The starting design was a 63-residue minibinder against a NIPSNAP domain-containing protein from Actinomycetes.

Target sequence: MFYEIRRYRTWPGMRDEWVEYMEGTVIPYMTGHGMAVVASLIDAEDPDGYLTMRRFASEAQHERVYAAVYETDRWKNEIYPMVEKLLDLDAVTVTRAAPTPHSPQP

Starting binder: MTIEEAVKELRKAVLSAPVDEDGYADVKFTADVNGNYFTMFVKALPDEITDEELKAEVARYQV

The predicted pose of the binder on its target:
Amino acid sequence: MFYEIRRYRTWPGMRDEWVEYMEGTVIPYMTGHGMAVVASLIDAEDPDGYLTMRRFASEAQHERVYAAVYETDRWKNEIYPMVEKLLDLDAVTVTRAAPTPHSPQP
Amino acid sequence: MTIEEAVKELRKAVLSAPVDEDGYADVKFTADVNGNYFTMFVKALPDEITDEELKAEVARYQV
């Protein structure tokens, strides 16, 4: 089991629209394809900063979920074009983390 | 690596892959872009695919 902790930056002024799109379209799409999205968070200091977390059971499950999410026509032709308008994709960073034995489970 | 560096690595992989009878390279590509570890598949005409198209292929996995 491991987590991806993802930090995004929106283009200036786009964070409210990003949050609405992320929560209304992207997260339901991702969870509908088997991805465990466990956080939707805004940065308290950076007005363009956004964080999300995902949980994976294994590297094999991560590969299957990524194929199911990113290789569809809906992702390529509908969702990703909207994401590109809202996020600076060069500013994405991801940290992989393992839970400690007694970590609360989000 | 950056997205730009990943595009360069993806182009190398496309150019070195065997092509099918229609000229397509069929590539399994694994990268780590700013901590985002992922595997993707690209089917491309090596002589025709642009850097913008390769960037779109990589960028779709960053969200």

The binder's second strand and the loop before it lay along target residues Thr93 to Arg96. Its second helix met target Tyr70, Trp75 and Tyr80, and its terminal Val63 tucked in beside target Tyr8 and Val83. All structures and effects described here were computed, not measured.

Introduced into the starting design, asparagine 36 to tyrosine and tyrosine 61 to isoleucine greatly loosened predicted binding. Asn36, in the second strand, had hydrogen-bonded to target Arg6, while helical Tyr61 had touched target Tyr70 and bonded to Glu71. The mutant could not be placed reliably, leaving either mutation a suspect.

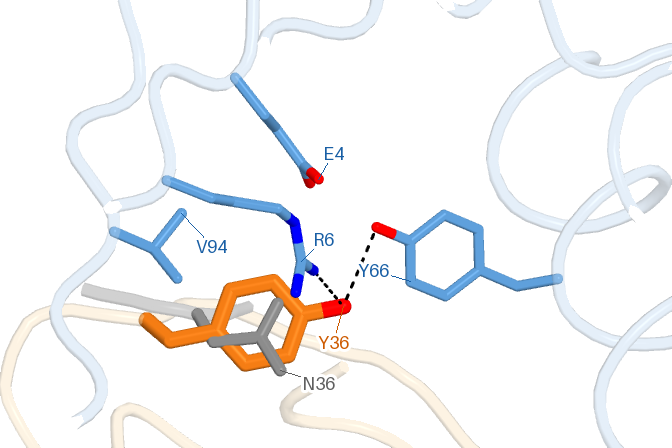
Asparagine 36 to tyrosine near target Arg6, Tyr66 and Val94, with the old side chain gray, the new one orange and target residues blue. Here and below, any dashes link polar atoms that lie close in one sampled model; the text counts only contacts that most of the models share.

Asparagine 34 to glutamine with arginine 60 to serine strengthened modelled binding. In the loop, Asn34 had rested on target Thr93. The longer glutamine hydrogen-bonded to the backbone of target Leu89, Asp90 and Val92, keeping the main-chain bond to Val94. Ser60 retained its backbone bond to target Trp75 and removed a positive charge beside target Lys76. Either could have helped, and both entered the working design.

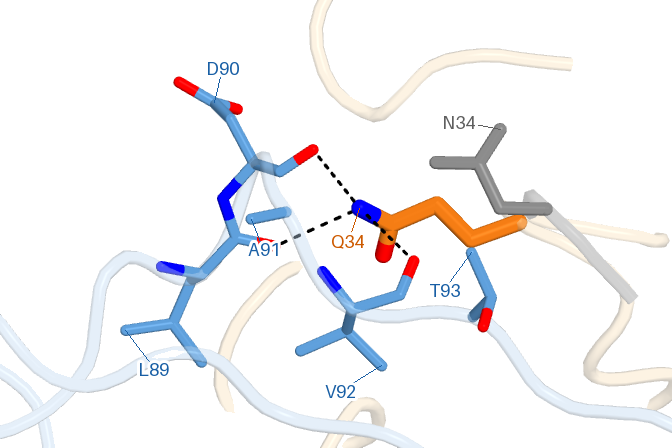
Asparagine 34 to glutamine beside target Leu89, Asp90 and Val92.

With tyrosine 37 to arginine and glutamate 57 to asparagine, predicted binding weakened sharply, and no dependable pose emerged. Tyr37 had lain against target Arg96, where another arginine might be repelled. Helical Glu57 had only grazed target Lys76.

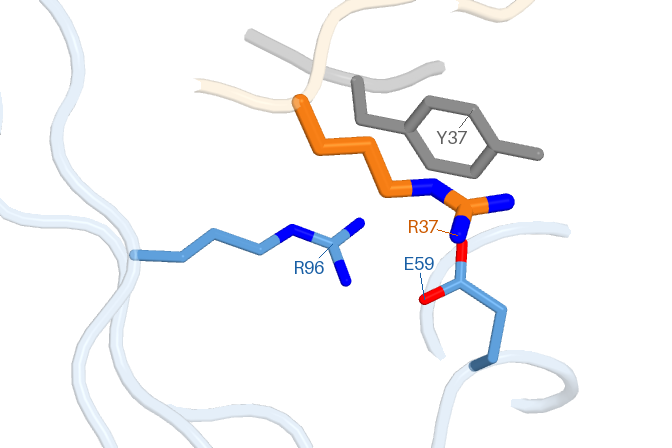
Tyrosine 37 to arginine, overlaid on the earlier pose, near target Glu59 and Arg96.

Tyrosine 37 to arginine, paired now with tyrosine 61 to arginine, seemed to hurt modelled binding badly. The placement was again uncertain. This mutant replaced both the ring against target Arg96 and the one against target Tyr66 and Tyr70.

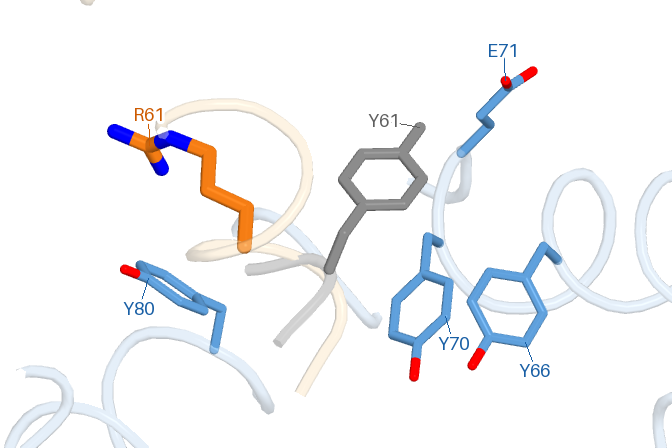
Tyrosine 61 to arginine near target Tyr66, Tyr70 and Glu71.

In the mutant combining glycine 35 to proline, alanine 59 to valine and valine 63 to methionine, the computed hold was far weaker, with no trustworthy pose. Proline may have strained the loop beside target Val94. Alternatively, larger side chains may have crowded target Leu89, which Ala59 had touched, or Trp75 and Val83, which had cradled Val63.

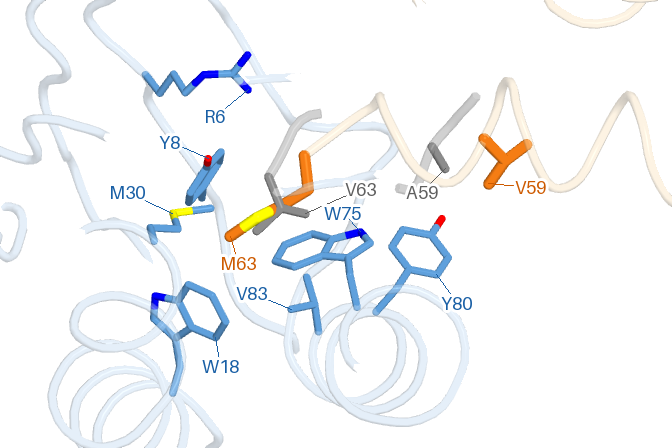
Valine 63 to methionine and alanine 59 to valine near target Trp75, Tyr80 and Val83.

Serine 60 to lysine plus glutamine 62 to glutamate cut predicted affinity steeply and left the pose unresolved. Lysine returned a positive charge to the vicinity of target Lys76, and glutamate put a charge where Gln62 had rested on nonpolar target Val92. Both were plausible liabilities.

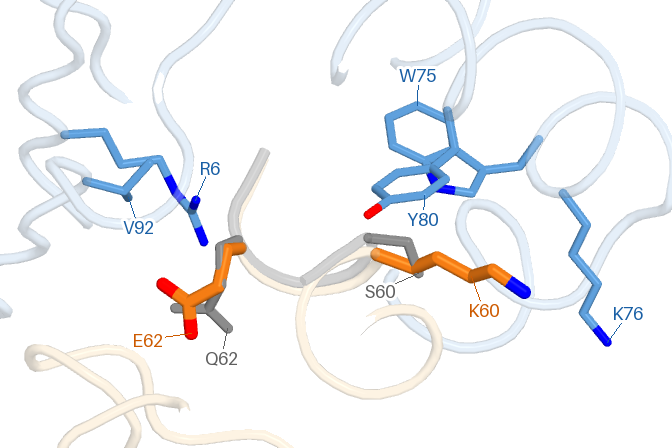
Serine 60 to lysine and glutamine 62 to glutamate near target Arg6, Lys76 and Val92.

Built into the working design, tyrosine 61 to methionine and glutamine 62 to phenylalanine loosened predicted binding considerably. Met61 still touched target Tyr66 and Tyr70 but could not hydrogen-bond to Glu71. Phe62 stayed on target Val92, while the backbone bond to target Arg6 shifted to Met61. Binder Gln34 also lost two bonds to the target backbone, suggesting that the disturbance spread.

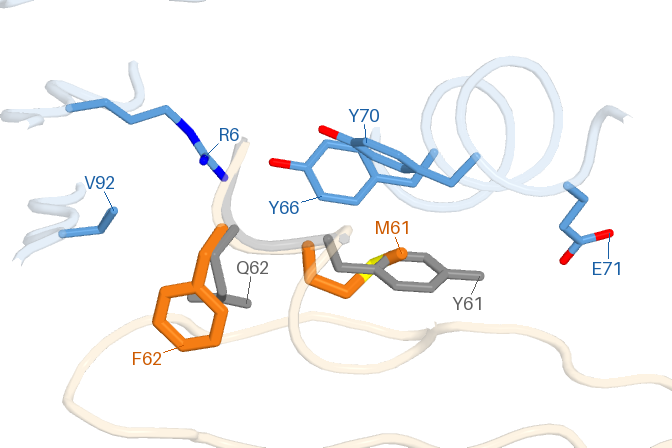
Tyrosine 61 to methionine and glutamine 62 to phenylalanine near target Tyr70, Glu71 and Val92.

Isoleucine 49 to valine, tyrosine 61 to phenylalanine and glutamine 62 to phenylalanine greatly weakened modelled binding, and the placement was unreliable. Loop residue Ile49 had made no lasting target contact. Likelier causes were the missing hydroxyl that had bonded target Glu71, or the bulky ring at binder position 62.

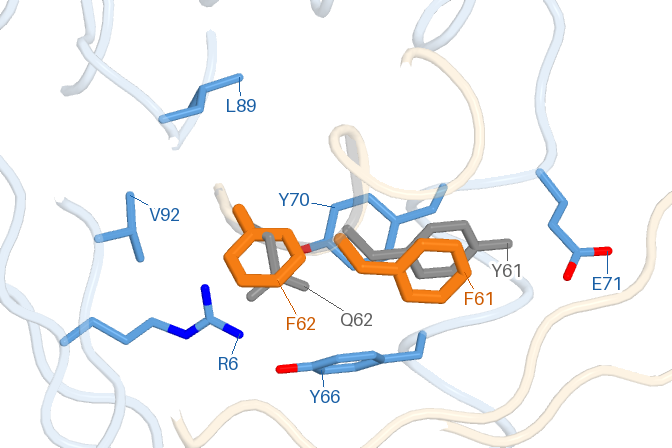
Tyrosine 61 and glutamine 62, each changed to phenylalanine, near target Tyr70, Glu71 and Val92.

With isoleucine 3 to leucine, serine 60 to alanine and glutamine 62 to phenylalanine, predicted binding fell a long way. Ala60 and Phe62 kept their predecessors' contacts, but Leu3, in the first helix, slipped off target Leu89, as did binder Ala59. Losing that hydrophobic cover may have mattered. Phe62 had now appeared in three poor mutants, though never alone.

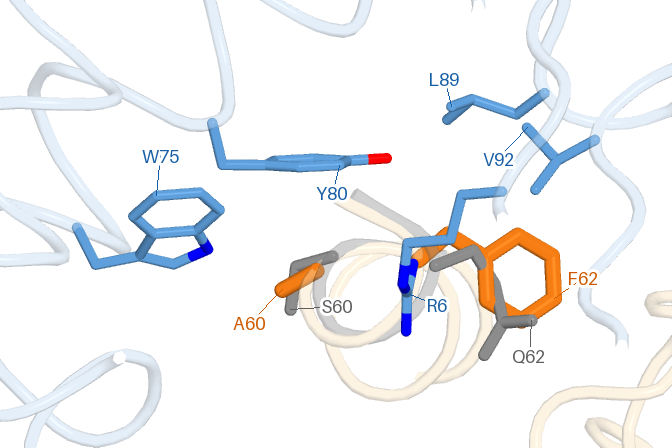
Glutamine 62 to phenylalanine and serine 60 to alanine near target Arg6, Trp75 and Val92.

Methionine 40 to tyrosine with alanine 59 to methionine appeared very damaging to computed binding. Strand residue Met40 had only brushed target Glu71, and tyrosine found no steady partner. Met59 reached target Tyr80 as well as Leu89, but binder Ile3 left Leu89 and Gln34 lost a bond to target Asp90. The added bulk may have unsettled its neighbours.

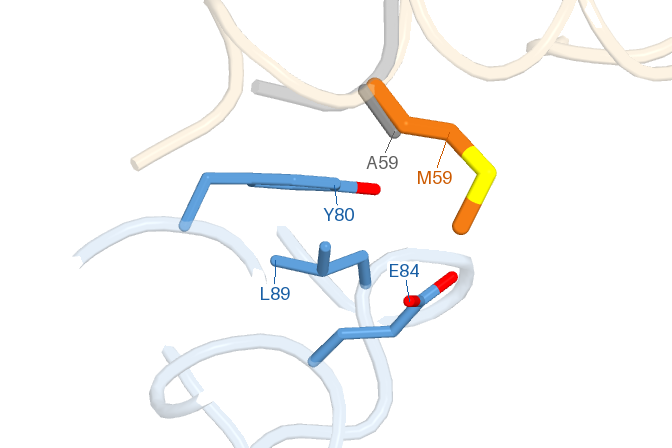
Alanine 59 to methionine near target Tyr80, Glu84 and Leu89.

In the mutant carrying alanine 59 to phenylalanine and serine 60 to aspartate, the predicted grip was much weaker, with no convincing pose. A large ring replaced the methyl group against target Leu89, and a charge replaced the serine beside target Trp75 and Tyr80. Crowding or the cost of burying that charge could have been responsible.

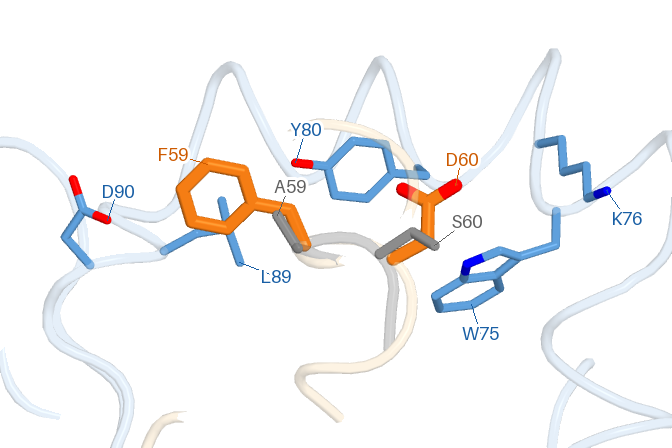
Alanine 59 to phenylalanine and serine 60 to aspartate, overlaid on the earlier pose, near target Trp75, Tyr80 and Leu89.

Tyrosine 37 to histidine plus phenylalanine 38 to tyrosine lowered predicted affinity drastically, leaving the placement in doubt. Histidine offered target Arg96 a smaller ring, and tyrosine added a hydroxyl where Phe38 had met target Tyr66. Even conservative swaps seemed risky on this stretch of strand.

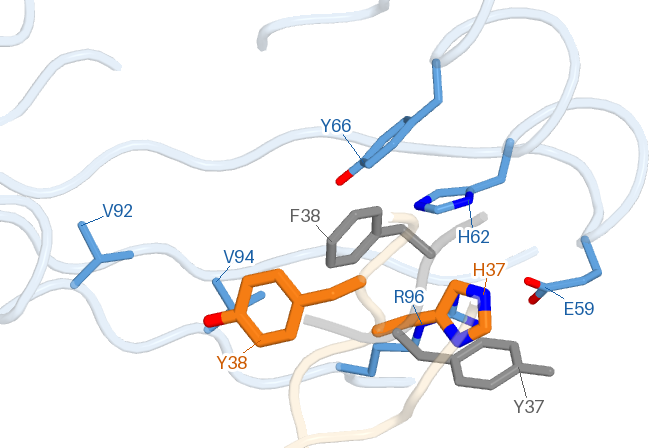
Tyrosine 37 to histidine and phenylalanine 38 to tyrosine, overlaid on the earlier pose, near target Tyr66 and Arg96.

Added to the working design, asparagine 36 to serine, tyrosine 61 to arginine and glutamine 62 to leucine tightened predicted binding. Arg61 still lay against target Tyr66 and Tyr70, and it replaced the hydrogen bond to Glu71 with a salt bridge. Leu62 gave target Val92 a nonpolar partner and kept the backbone bond to Arg6. Ser36 stayed on target Val94 but gave up a bond to Tyr66. All three were carried forward, their separate contributions unknown. Since Arg61 was tolerated here, Arg37 looked the likelier problem in their earlier pairing.

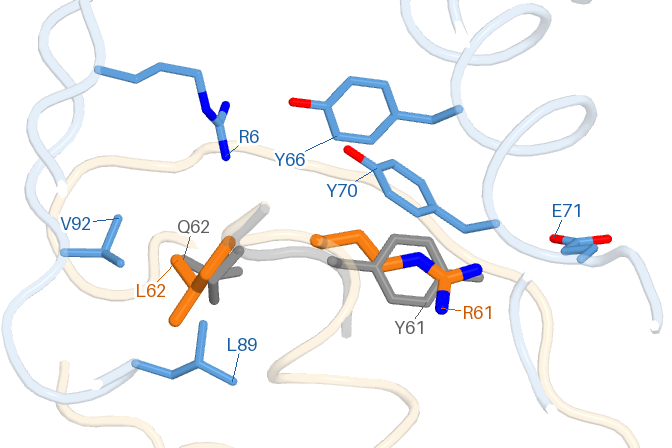
Tyrosine 61 to arginine and glutamine 62 to leucine near target Tyr70, Glu71 and Val92.

Glutamine 34 to lysine with arginine 61 to threonine severely weakened modelled binding. Lys34 bonded to the backbone of target Asp90 but dropped glutamine's bonds to Leu89 and Val92. Thr61 kept only its backbone bond to target Arg6, apparently too short to reach Tyr66, Tyr70 or Glu71.

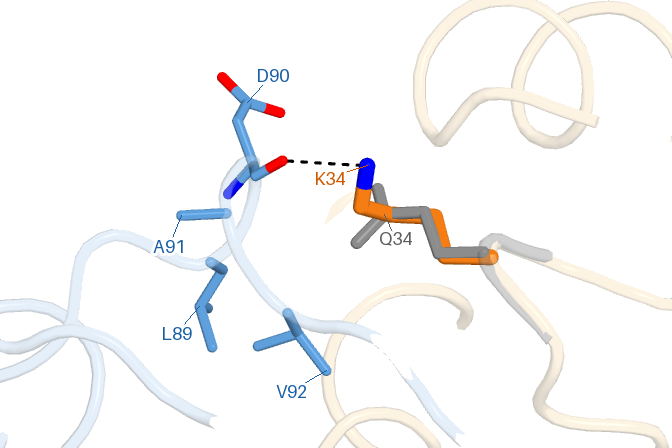
Glutamine 34 to lysine beside target Leu89, Asp90 and Val92.

With phenylalanine 41 to isoleucine, alanine 56 to valine and alanine 59 to phenylalanine, predicted binding weakened. Ile41 remained at the fringe near target Glu71, and Val56 touched target Tyr80 as alanine had. Phe59 added contact with target Leu89, but binder Ile3 lost it, echoing the Met59 mutant. Perhaps the two positions competed for that surface.

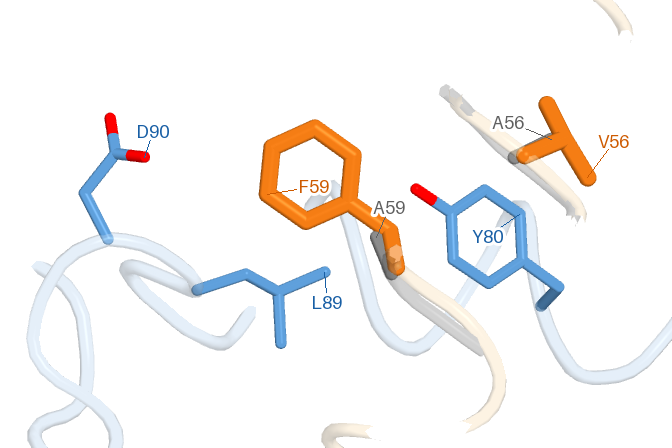
Alanine 59 to phenylalanine and alanine 56 to valine near target Tyr80 and Leu89.

Aspartate 26 to histidine, lysine 28 to arginine and phenylalanine 41 to asparagine seemed to help computed binding. In the first strand, Arg28 formed a salt bridge with target Glu63, a contact Lys28 had made at the start but since lost. Position 26 had no steady target contact before or after. Asn41 only skimmed target Glu63 and Glu71, as phenylalanine had. Shedding an acid and an oily ring may have suited this acidic edge, although binder Arg61 lost its bridge to Glu71. All three mutations were kept.

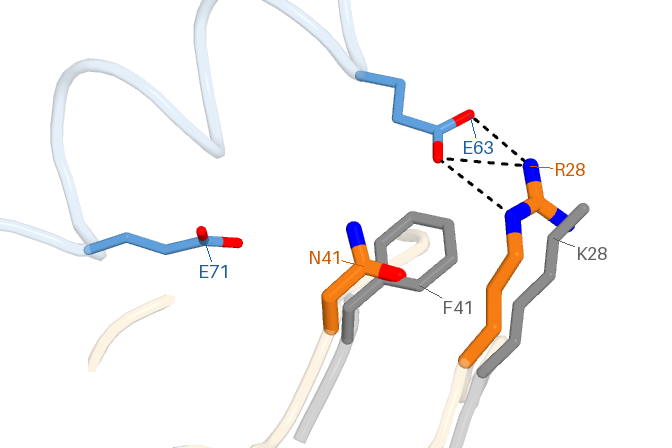
Phenylalanine 41 to asparagine and lysine 28 to arginine near target Glu63 and Glu71.

That mutant was the best overall, with a confidently modelled interface and far better predicted binding than the start. It carried His26, Arg28, Gln34, Ser36, Asn41, Ser60, Arg61 and Leu62.

Final binder: MTIEEAVKELRKAVLSAPVDEDGYAHVRFTADVQGSYFTMNVKALPDEITDEELKAEVASRLV

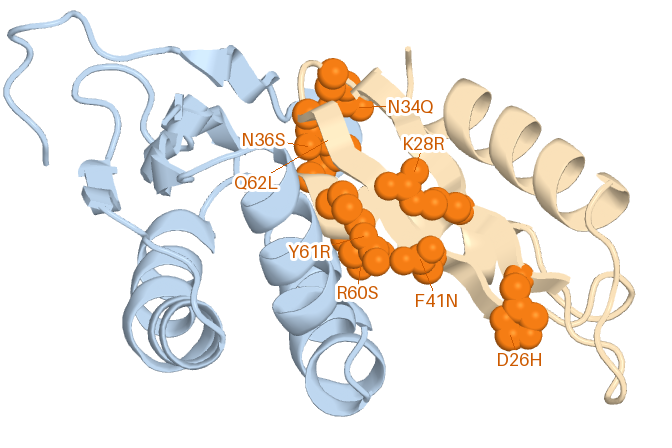
The final complex, with the target pale blue, the binder pale orange and side chains that differ from the start as orange spheres.

For this target, the predictions favored binder Gln34 bonding to the backbone around target Leu89 to Val94, a small residue at 36, and Tyr37 and Phe38 against target Arg96 and Tyr66. On the second helix they favored small, uncharged residues at 59 and 60, a long side chain with a polar tip at 61 across target Tyr66 and Tyr70, and leucine at 62 on target Val92. Binder Val63 beside target Trp75 and Val83, Ile3 on target Leu89 and Arg28 opposite target Glu63 completed the site.

They disfavored replacing binder Tyr37, enlarging 59, charging 60, shortening 61 or putting phenylalanine at 62. Every mutant carried several mutations, so these preferences remain inferences from combinations.